# Side-chain swaps in a minibinder against pantothenate synthetase

The target was a bacterial pantothenate synthetase.

Target sequence: MQILKTIADMRQATTAARLASNAPIGLVPTMGALHEGHLSLVRAASQQCGTVVVSIFVNPTQFAPGEDLDRYPRTLEADLALLEQEGVDLVFVPSAREMYPNGIAATIVSTHVEVPEISDRLDGLSRPGHFRAVATVVAKLFHIVGPDLAFFGAKDAVQVAVLRAMVRDLDFPLRIVVCPTVRDADGLALSSRNSFLTPQERTHALTLSRALETARLIASHGSPTAEALREAMLSLLHGDLGVRVDYAEVVHPDTLEPLAHIRDGALLAVAAWVGETRLIDNLLLSPPTLPSPPTLKPARTEAHA

Starting minibinder, 71 residues: SSLTPKNARQWEQALRDFGLSPDLDYDEFVRRWFAEDDEALVAWLQEESGITEKKARIALMSLKAIYKENQ

Predicted complex (target, then binder):
């Protein structure tokens, strides 16, 4: 496993990898502090690519004022040990100065990548400028690494939608691979924020995944409106006194616009506070291949025969 | 009960999630569904549990889905 700290060294390493093999180069962008959710992306990349690159960079431009960038977990030695066990070929660990040599202050002339409208939906509504910062740093990583495939988790629905639109609209010569959300046995989506939950708060956090599963189950056995699914999710979330709802929405998976119906599929998306911890989750509904038949009444009346 | 262990857990969780009576019986639900229309089922859920009509309609969709999974 080779560790690369500069843009020049990273480019030299990927150039060498392309000369040695025609197999795809895969990129897994991370902020470090790796867990099974990140390792699932690495494994997906290893199955599809001949060279796997992981980036570890805590992007200072995507932290809001008053967020503690300096307190963000930094466990580089442990992260590198995990990546070596997974058979990762290349790890890109740039400094903030390497990525942003002119600084990050808004008063400096700098280039941004922005995906308007999508970036302001769902989580973007409460996080102004966040998805511009994500698009900008990921575009930089794509130019630096030059991957054929880039791997992201489905849990961050706005990030996925933003990056897919960026790759399409700016003609990046790569494909975004979205991997399923990794979950605990009880259905809780894996997140670094889960470590902030008390055992009681963790029980309340399960309501997010139950709200999604309830809506999925209703959609699988009927023809509900998007409003009915949204109401079902809200009913469960509001019914848990340990949960303070931010949103529950039924949206287009690519644009994140609200939907009236689910005939062509939908993204179910929820966010809520459990204690002081904000949690997000989502679930993709695929389009039905045929119209669902009307729910039939049960086959027989008991006791009348 | 005619529920699988998985569907029994789904049933009990749905009762809690929708504020339905914990004594609301699956086999009674199936029997009423065979005999009555959705408006009567909604009224029954409202009376047994003291929930709003809107919540009872959403609950009814979830309870029907559990039945379909059990088939």
């Amino acid at each position: 496993m080779q560790i690369l700290k500069t843009i020049a060294d990273m480019r030299q390493a990927t150039t060498a990898a392309r000369l040695a093999s025609n197999a795809p180069i895969g990129l897994v962008p991370t902020m470090g502090a790796l867990h099974e959710g990140h390792l699932s992306l690495v494994r997906a990349a290893s199955q599809q690519c001949g060279t796997v690159v992981v980036s570890i960079f805590v992007n200072p431009t995507q932290f809001a004022p008053g967020e503690d960038l300096d307190r963000y977990p930094r466990t580089l030695e442990a992260d590198l040990a995990l990546l070596e066990q997974e058979g990762v070929d290349l790890v890109f660990v740039p400094s903030a100065r390497e990525m942003y040599p002119n600084g990050i202050a808004a008063t400096i002339v700098s280039t941004h990548v922005e995906v308007p409208e999508i970036s302001d939906r769902l989580d973007g509504l409460s996080r102004p400028g966040h998805f511009r910062a994500v698009a900008t740093v990921v575009a930089k990583l794509f130019h630096i690494v030059g991957p054929d495939l880039a791997f992201f988790g489905a849990k961050d629905a706005v990030q996925v939608a933003v990056l897919r639109a960026m790759v399409r609209d700016l003609d990046f010569p790569l494909r975004i691979v979205v991997c399923p959300t990794v979950r605990d046995a009880d259905g809780l989506a894996l997140s670094s924020r889960n470590s902030f939950l008390t055992p009681q708060e963790r029980t309340h956090a399960l309501t997010l995944s139950r709200a999604l599963e309830t809506a999925r189950l209703i959609a699988s056995h009927g023809s509900p409106t998007a409003e009915a699914l949204r109401e079902a999710m809200l009913s469960l979330l509001h019914g848990d006194l340990g949960v303070r709802v931010d949103y529950a929405e039924v949206v287009h998976p690519d644009t994140l616009e609200p939907l009236a119906h689910i005939r062509d599929g939908a993204l179910l998306a929820v966010a809520a506070w459990v204690g002081e911890t904000r949690l997000i989750d989502n679930l993709l509904l695929s389009p039905p291949t045929l119209p669902s038949p009307p729910t039939l009444k049960p086959a027989r009346t008991e006791a009348h025969a | 009960s005619s529920l699988t262990p998985k569907n029994a857990r789904q049933w009990e969780q749905a009762l809690r999630d929708f504020g339905l009576s914990p004594d609301l019986d699956y086999d009674e639900f199936v029997r009423r569904w065979f005999a009555e229309d959705d408006e009567a089922l909604v009224a029954w859920l409202q009376e047994e549990s003291g929930i709003t009509e809107k919540k009872a309609r959403i609950a009814l969709m979830s309870l029907k889905a559990i039945y379909k999974e059990n088939q």

Every structure and every effect on binding described here was predicted by computation, and none was measured.

## Candidate 1: Ala65→Val

The first swap put valine in place of Ala65, which lay on the binder's fourth helix against target Leu217 and His221. The model suggested that this left affinity far lower than that of the parent, the best design so far, which was kept.

The candidate could not be placed on the target with confidence. Valine branches close to the backbone, and the space beside these two target residues may have been too tight for it.

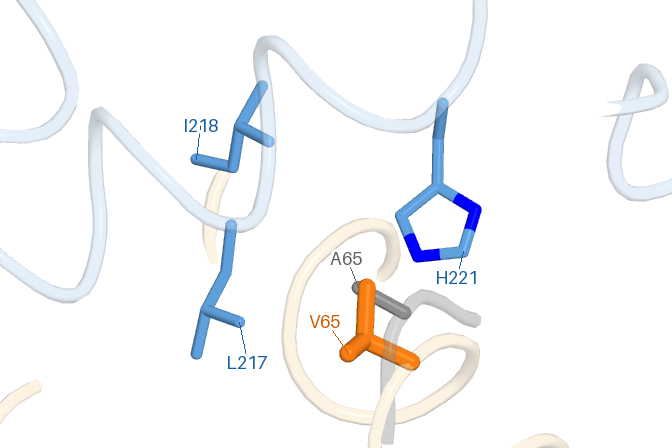
Ala65→Val near target Leu217, Ile218 and His221, with the old side chain in gray, the new one in orange and target residues in blue. Here and below, any dashes link polar atoms that lie close in one sampled model; the description keeps to bonds found in a majority of the models.

## Candidate 2: Met61→Leu

Binder Met61, one turn earlier on the same helix, rested against target Ile218. Upon its swap to leucine, the complex was predicted to form about as readily, and the parent stayed.

Leucine reached Ile218 too. Either of these similarly sized nonpolar side chains could apparently cover it.

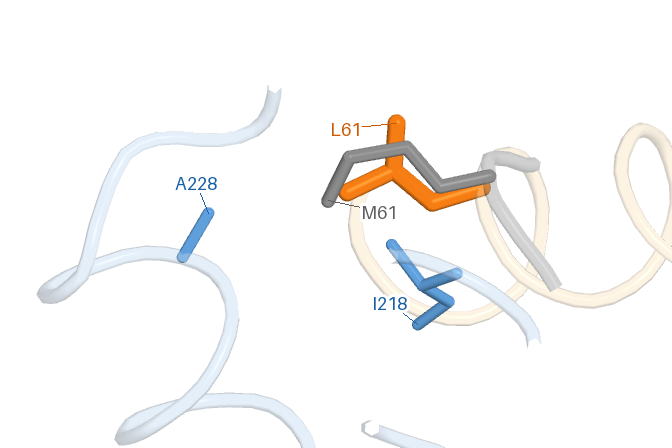
Met61→Leu beside target Ile218 and Ala228.

## Candidate 3: Glu36→Trp

Glu36, in a binder loop, made a backbone hydrogen bond with target Lys297. Of the parent and the Glu36→Trp candidate, the better predicted binder was the parent, which was retained.

No reliable arrangement of the complex emerged. Trading an acid near a lysine for a large aromatic ring may have been unfavorable, but there were no new contacts to check this against.

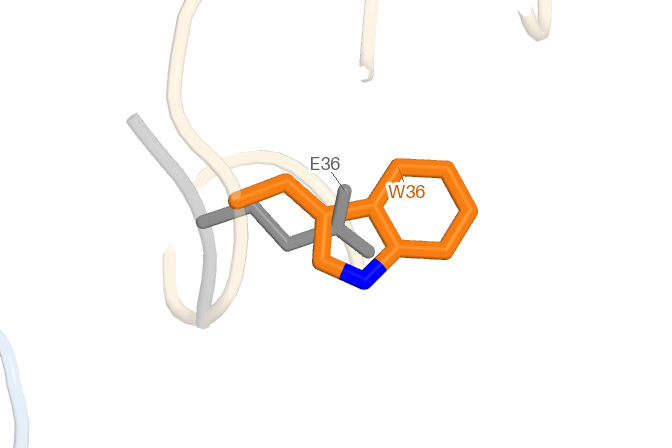
Glu36→Trp, with no target residue near enough to be drawn.

## Candidate 4: Phe18→Asp

Phe18, on the binder's first helix, laid its ring against target Thr214 and Leu236. Here a swap to aspartate sharply lowered predicted binding and was dropped.

The binder's position became uncertain. A short, charged side chain is costly to strip of water and probably could not replace the ring's nonpolar contact.

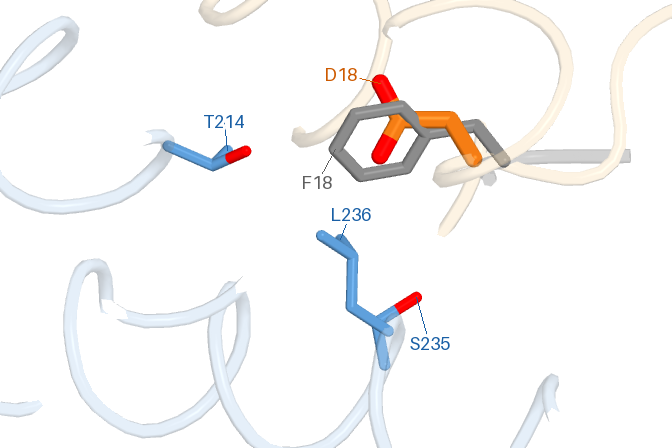
Phe18→Asp overlaid on the parent's pose, with target Thr214, Ser235 and Leu236.

## Candidate 5: Lys68→Arg

Binder Lys68, late in the fourth helix, touched target His221 and Thr295. The computed verdict on changing it to arginine was strongly destabilizing for binding, so lysine stayed.

The model settled on no dependable complex. Since the positive charge was preserved, the trouble may have been the shape of arginine's broad, flat tip.

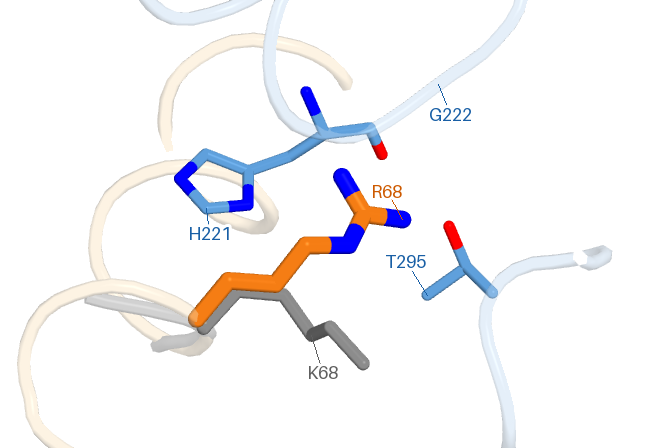
Lys68→Arg overlaid on the parent's pose, with target His221, Gly222 and Thr295.

## Candidate 6: Ala65→Ile

Binder Ala65, in contact with target Leu217 and His221, was next exchanged for isoleucine. The model suggested that this left affinity far lower than before, and the parent was unchanged.

No trustworthy binding geometry was found. Isoleucine shares valine's branching and is larger still, so crowding was again a plausible cause.

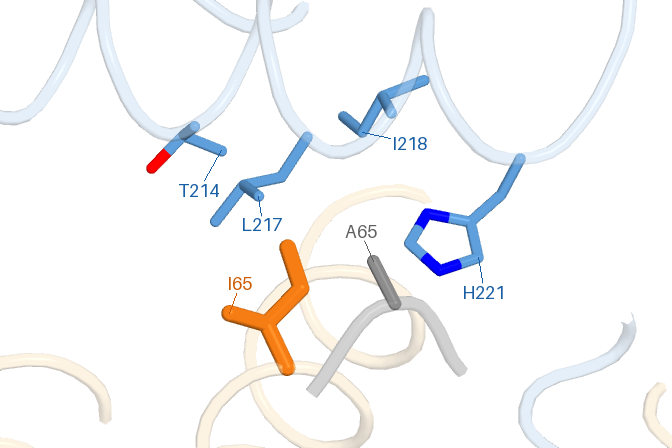
Ala65→Ile among target Thr214, Leu217, Ile218 and His221.

## Candidate 7: Asp37→Arg

Asp37, in the binder loop beside Glu36, only grazed target Lys297. Upon its swap to arginine, the complex was predicted to form less readily, and the candidate was set aside.

Its placement was too doubtful to yield contacts. Reversing the charge may have turned a weak attraction to Lys297 into repulsion.

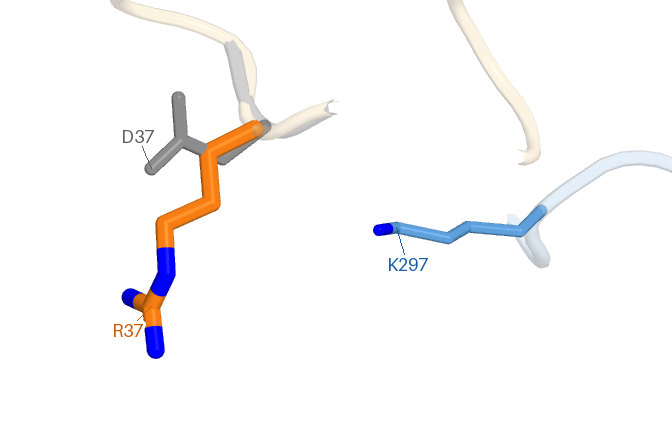
Asp37→Arg overlaid on the parent's pose, with target Lys297.

## Candidate 8: Trp33→Tyr

Trp33, on the binder's second helix, leaned on Pro298 near the end of the target chain. Of the parent and the Trp33→Tyr candidate, the better predicted binder was the candidate, which became the new parent.

Tyr33 made no consistent contact with the target, and binder Val30 and Tyr67 also let go of Pro298. These losses did not explain the gain, though they suggested that a hold on Pro298 was dispensable.

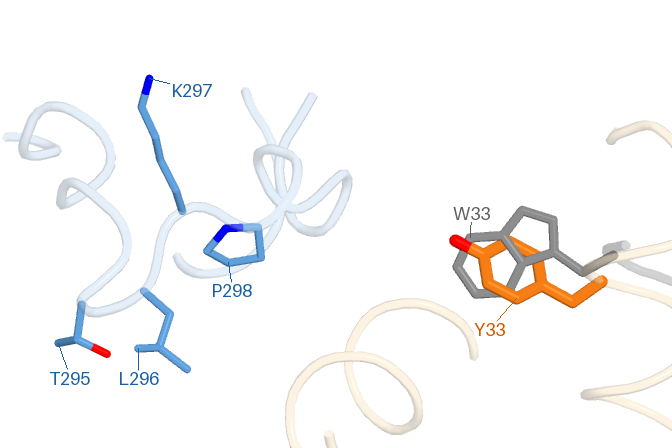
Trp33→Tyr with target Thr295, Leu296, Lys297 and Pro298.

## Candidate 9: Ala65→His

In the parent carrying Tyr33, binder Ala65 still met target Leu217 and His221. Here a swap to histidine greatly lowered computed binding and was not carried forward.

The model could not dock this candidate with any certainty. An imidazole ring is both bulkier and more polar than a methyl group, and either property could have counted against it.

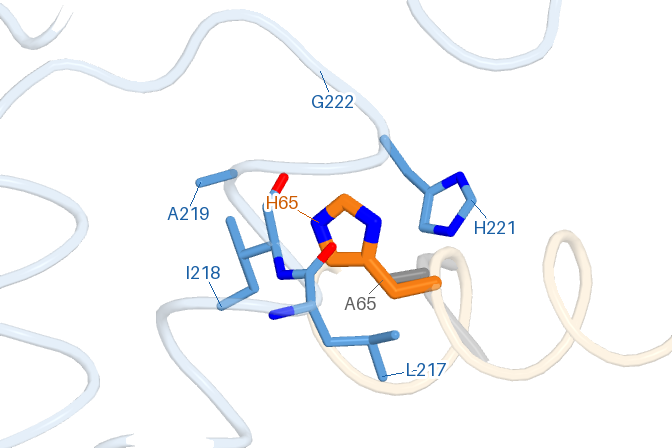
Ala65→His overlaid on the parent's pose, with target Leu217, Ile218, Ala219, His221 and Gly222.

## Candidate 10: Ala65→Ser

Serine then replaced binder Ala65 opposite target Leu217 and His221. The predicted verdict was strongly destabilizing for binding, and alanine remained.

Again the bound arrangement was unresolved. Serine is scarcely larger than alanine, so bulk alone could not account for every result here. The site seemed to need a side chain both small and nonpolar, and alanine's strong preference for helices may also have mattered.

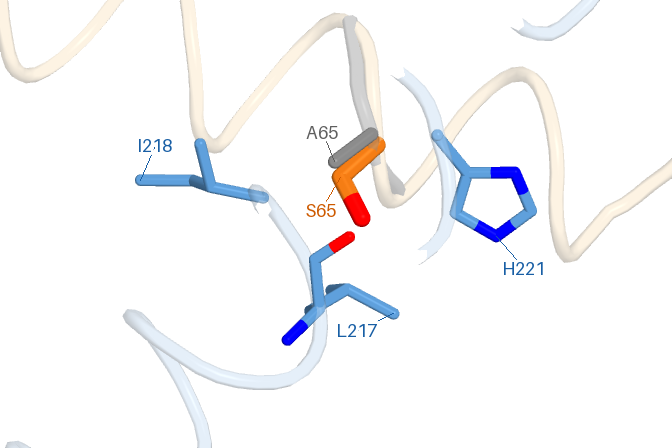
Ala65→Ser overlaid on the parent's pose, with target Leu217, Ile218 and His221.

## Candidate 11: Ser62→Met

Ser62, on the binder's fourth helix, made only glancing contact with target Thr214 and Ile218. The model suggested that swapping it for methionine left affinity higher than before. This candidate, carrying Tyr33 and Met62, became the parent.

Met62 settled against target Thr214, Leu217 and Ile218, a largely nonpolar patch on one face of a helix. Its long, flexible side chain probably filled space that serine had left open.

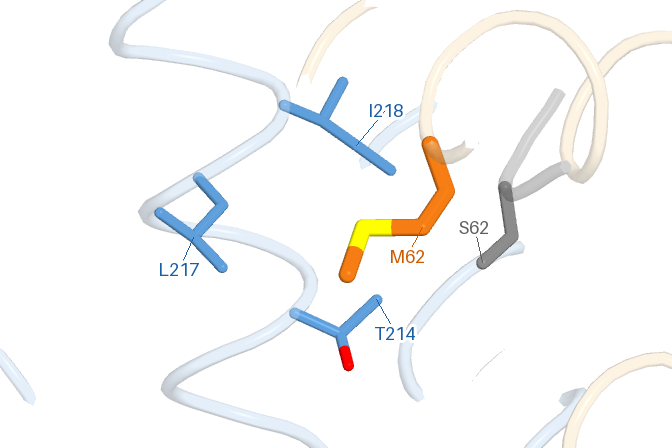
Ser62→Met beside target Thr214, Leu217 and Ile218.

## Candidate 12: Gln13→Ile

Gln13, on the binder's first helix, lay along target Arg210. Upon its swap to isoleucine, the modelled complex formed less readily, so the parent was kept.

Ile13 hardly reached Arg210, and binder Arg16 now sat close to that same target arginine. Losing a polar partner for Arg210 and bringing two positive charges together may both have contributed.

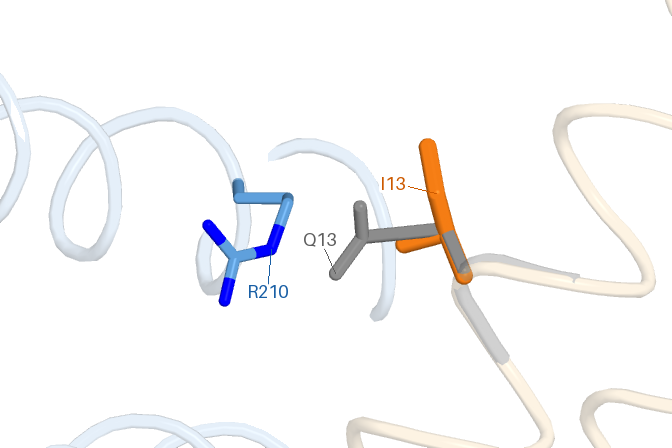
Gln13→Ile near target Arg210.

## Candidate 13: Ala65→His alongside Met62

Histidine was tried again in place of binder Ala65, which touched target Leu217 and His221, this time with Met62 present. Of the two designs, the better predicted binder was by far the parent, and it stayed.

His65 still contacted both residues, but the binder shifted. Its Gln13 came away from target Arg210, and its Phe18 and Met62 came away from target Thr214. The ring appeared to fit only at the expense of contacts elsewhere.

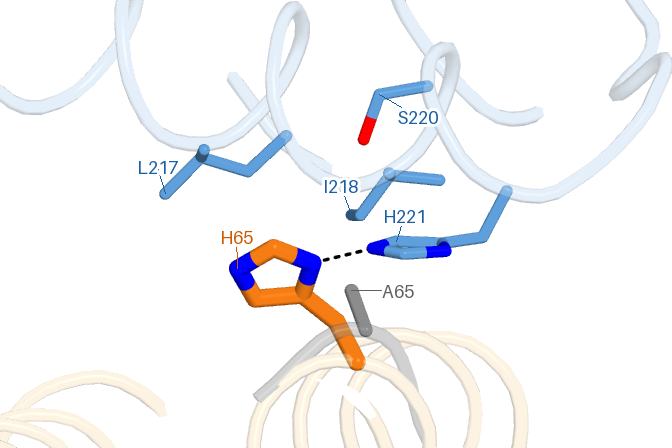
Ala65→His with target Leu217, Ile218, Ser220 and His221.

## Candidate 14: Glu36→Asp

In this parent, binder loop residue Glu36 merely brushed target Lys297. Here shortening it to aspartate kept predicted binding roughly steady, and the swap was not adopted.

Asp36 made a backbone hydrogen bond with Lys297, to no evident benefit. Taken with the tryptophan result on the earlier parent, this hinted that a modest acidic side chain suited the position at either length.

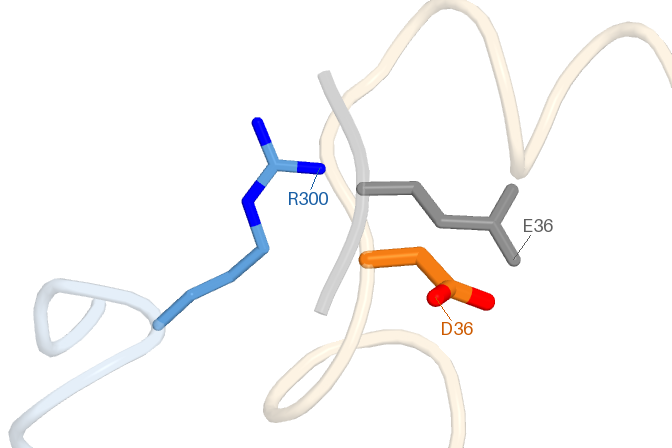
Glu36→Asp with target Arg300.

## Candidate 15: Glu69→Tyr

Glu69, near the end of the binder's fourth helix, touched target Leu217 and His221 and formed a hydrogen bond with the histidine. The computed verdict on tyrosine here was heavily destabilizing for binding, and glutamate was retained.

Tyr69 lay against both residues but lacked the hydrogen bond. That polar link was probably important, although the lost charge and added bulk could also have played a part.

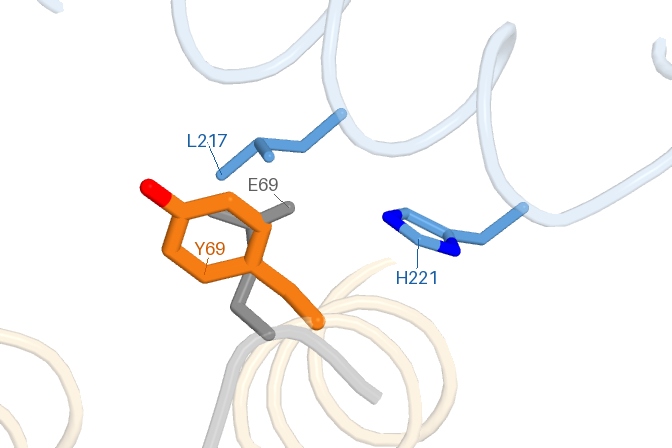
Glu69→Tyr beside target Leu217 and His221.

## Candidate 16: Gln13→Lys

Binder Gln13, resting against target Arg210, was changed to lysine. The model suggested that affinity ended far lower than before, and the parent stood.

Lys13 placed its positive charge close to Arg210. Direct repulsion would explain why lysine fared so poorly, and both swaps at this position pointed to a preference for glutamine's long, neutral, polar side chain.

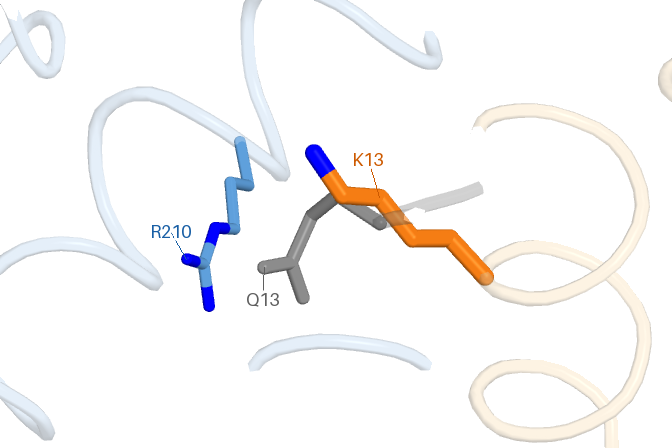
Gln13→Lys near target Arg210.

## Candidate 17: Gln10→Met

Gln10, on the binder's first helix, had only marginal contact with target Leu217. Upon its swap to methionine, the complex was predicted to form more readily, and the swap was kept.

Met10 nestled against Leu217, joining binder Met62, Ala65 and Glu69 around it. Methionine has about the reach of glutamine but lacks the polar amide, which likely made it a better neighbor for leucine.

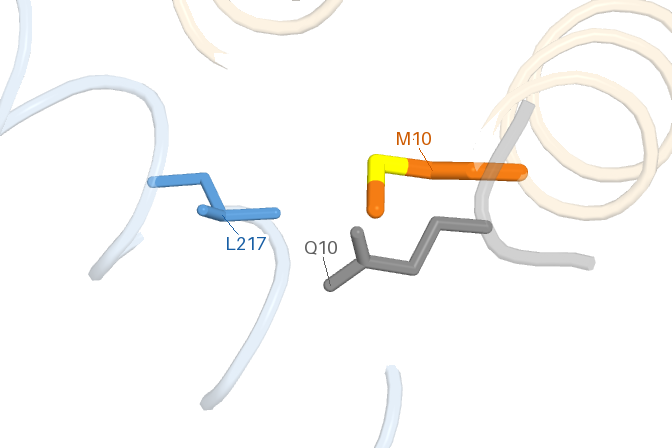
Gln10→Met beside target Leu217.

## The design with Gln10→Met, Trp33→Tyr and Ser62→Met

Candidate 17 was the best design overall. It was predicted to bind far better than the starting minibinder, and its interface was modelled with confidence.

Final sequence: SSLTPKNARMWEQALRDFGLSPDLDYDEFVRRYFAEDDEALVAWLQEESGITEKKARIALMMLKAIYKENQ

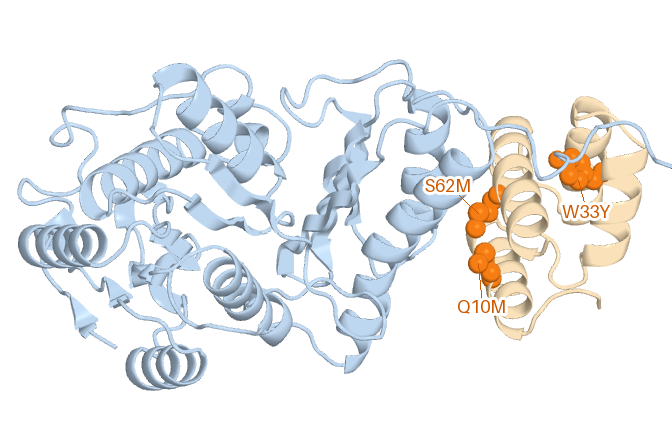
The whole final complex, with the target in pale blue, the binder in pale orange, and binder Met10, Tyr33 and Met62 as orange spheres.

## What the predictions favored against this target

The binder's first and fourth helices carried the interface, and the predictions favored nonpolar side chains over the target's Thr214, Leu217 and Ile218. Methionine improved predicted binding at binder positions 10 and 62, where polar residues had scarcely made contact. Binder Phe18 supplied a large nonpolar group for target Thr214 and Leu236, while position 61 accepted methionine or leucine. Position 65 tolerated none of the replacements tried for its small, nonpolar alanine.

Around this core, the favored design met target His221 with hydrogen bonds from binder Glu69 and Lys68, the latter to the backbone. It met target Arg210 with neutral Gln13 and a salt bridge from Asp17. Asp17 was never varied, nor was binder Ile58 against target Glu231 and Ala232, so their value was inferred from contacts alone. Away from the core, the predictions preferred tyrosine to tryptophan at binder position 33, for no clear reason, and favored keeping the acids at 36 and 37.

The changes to avoid in the binder, by these predictions, were extra bulk or polarity at 65, an acid in place of Phe18, positive charge near target Arg210, isoleucine at 13, tyrosine in place of the hydrogen-bonding Glu69, and even the conservative arginine at 68.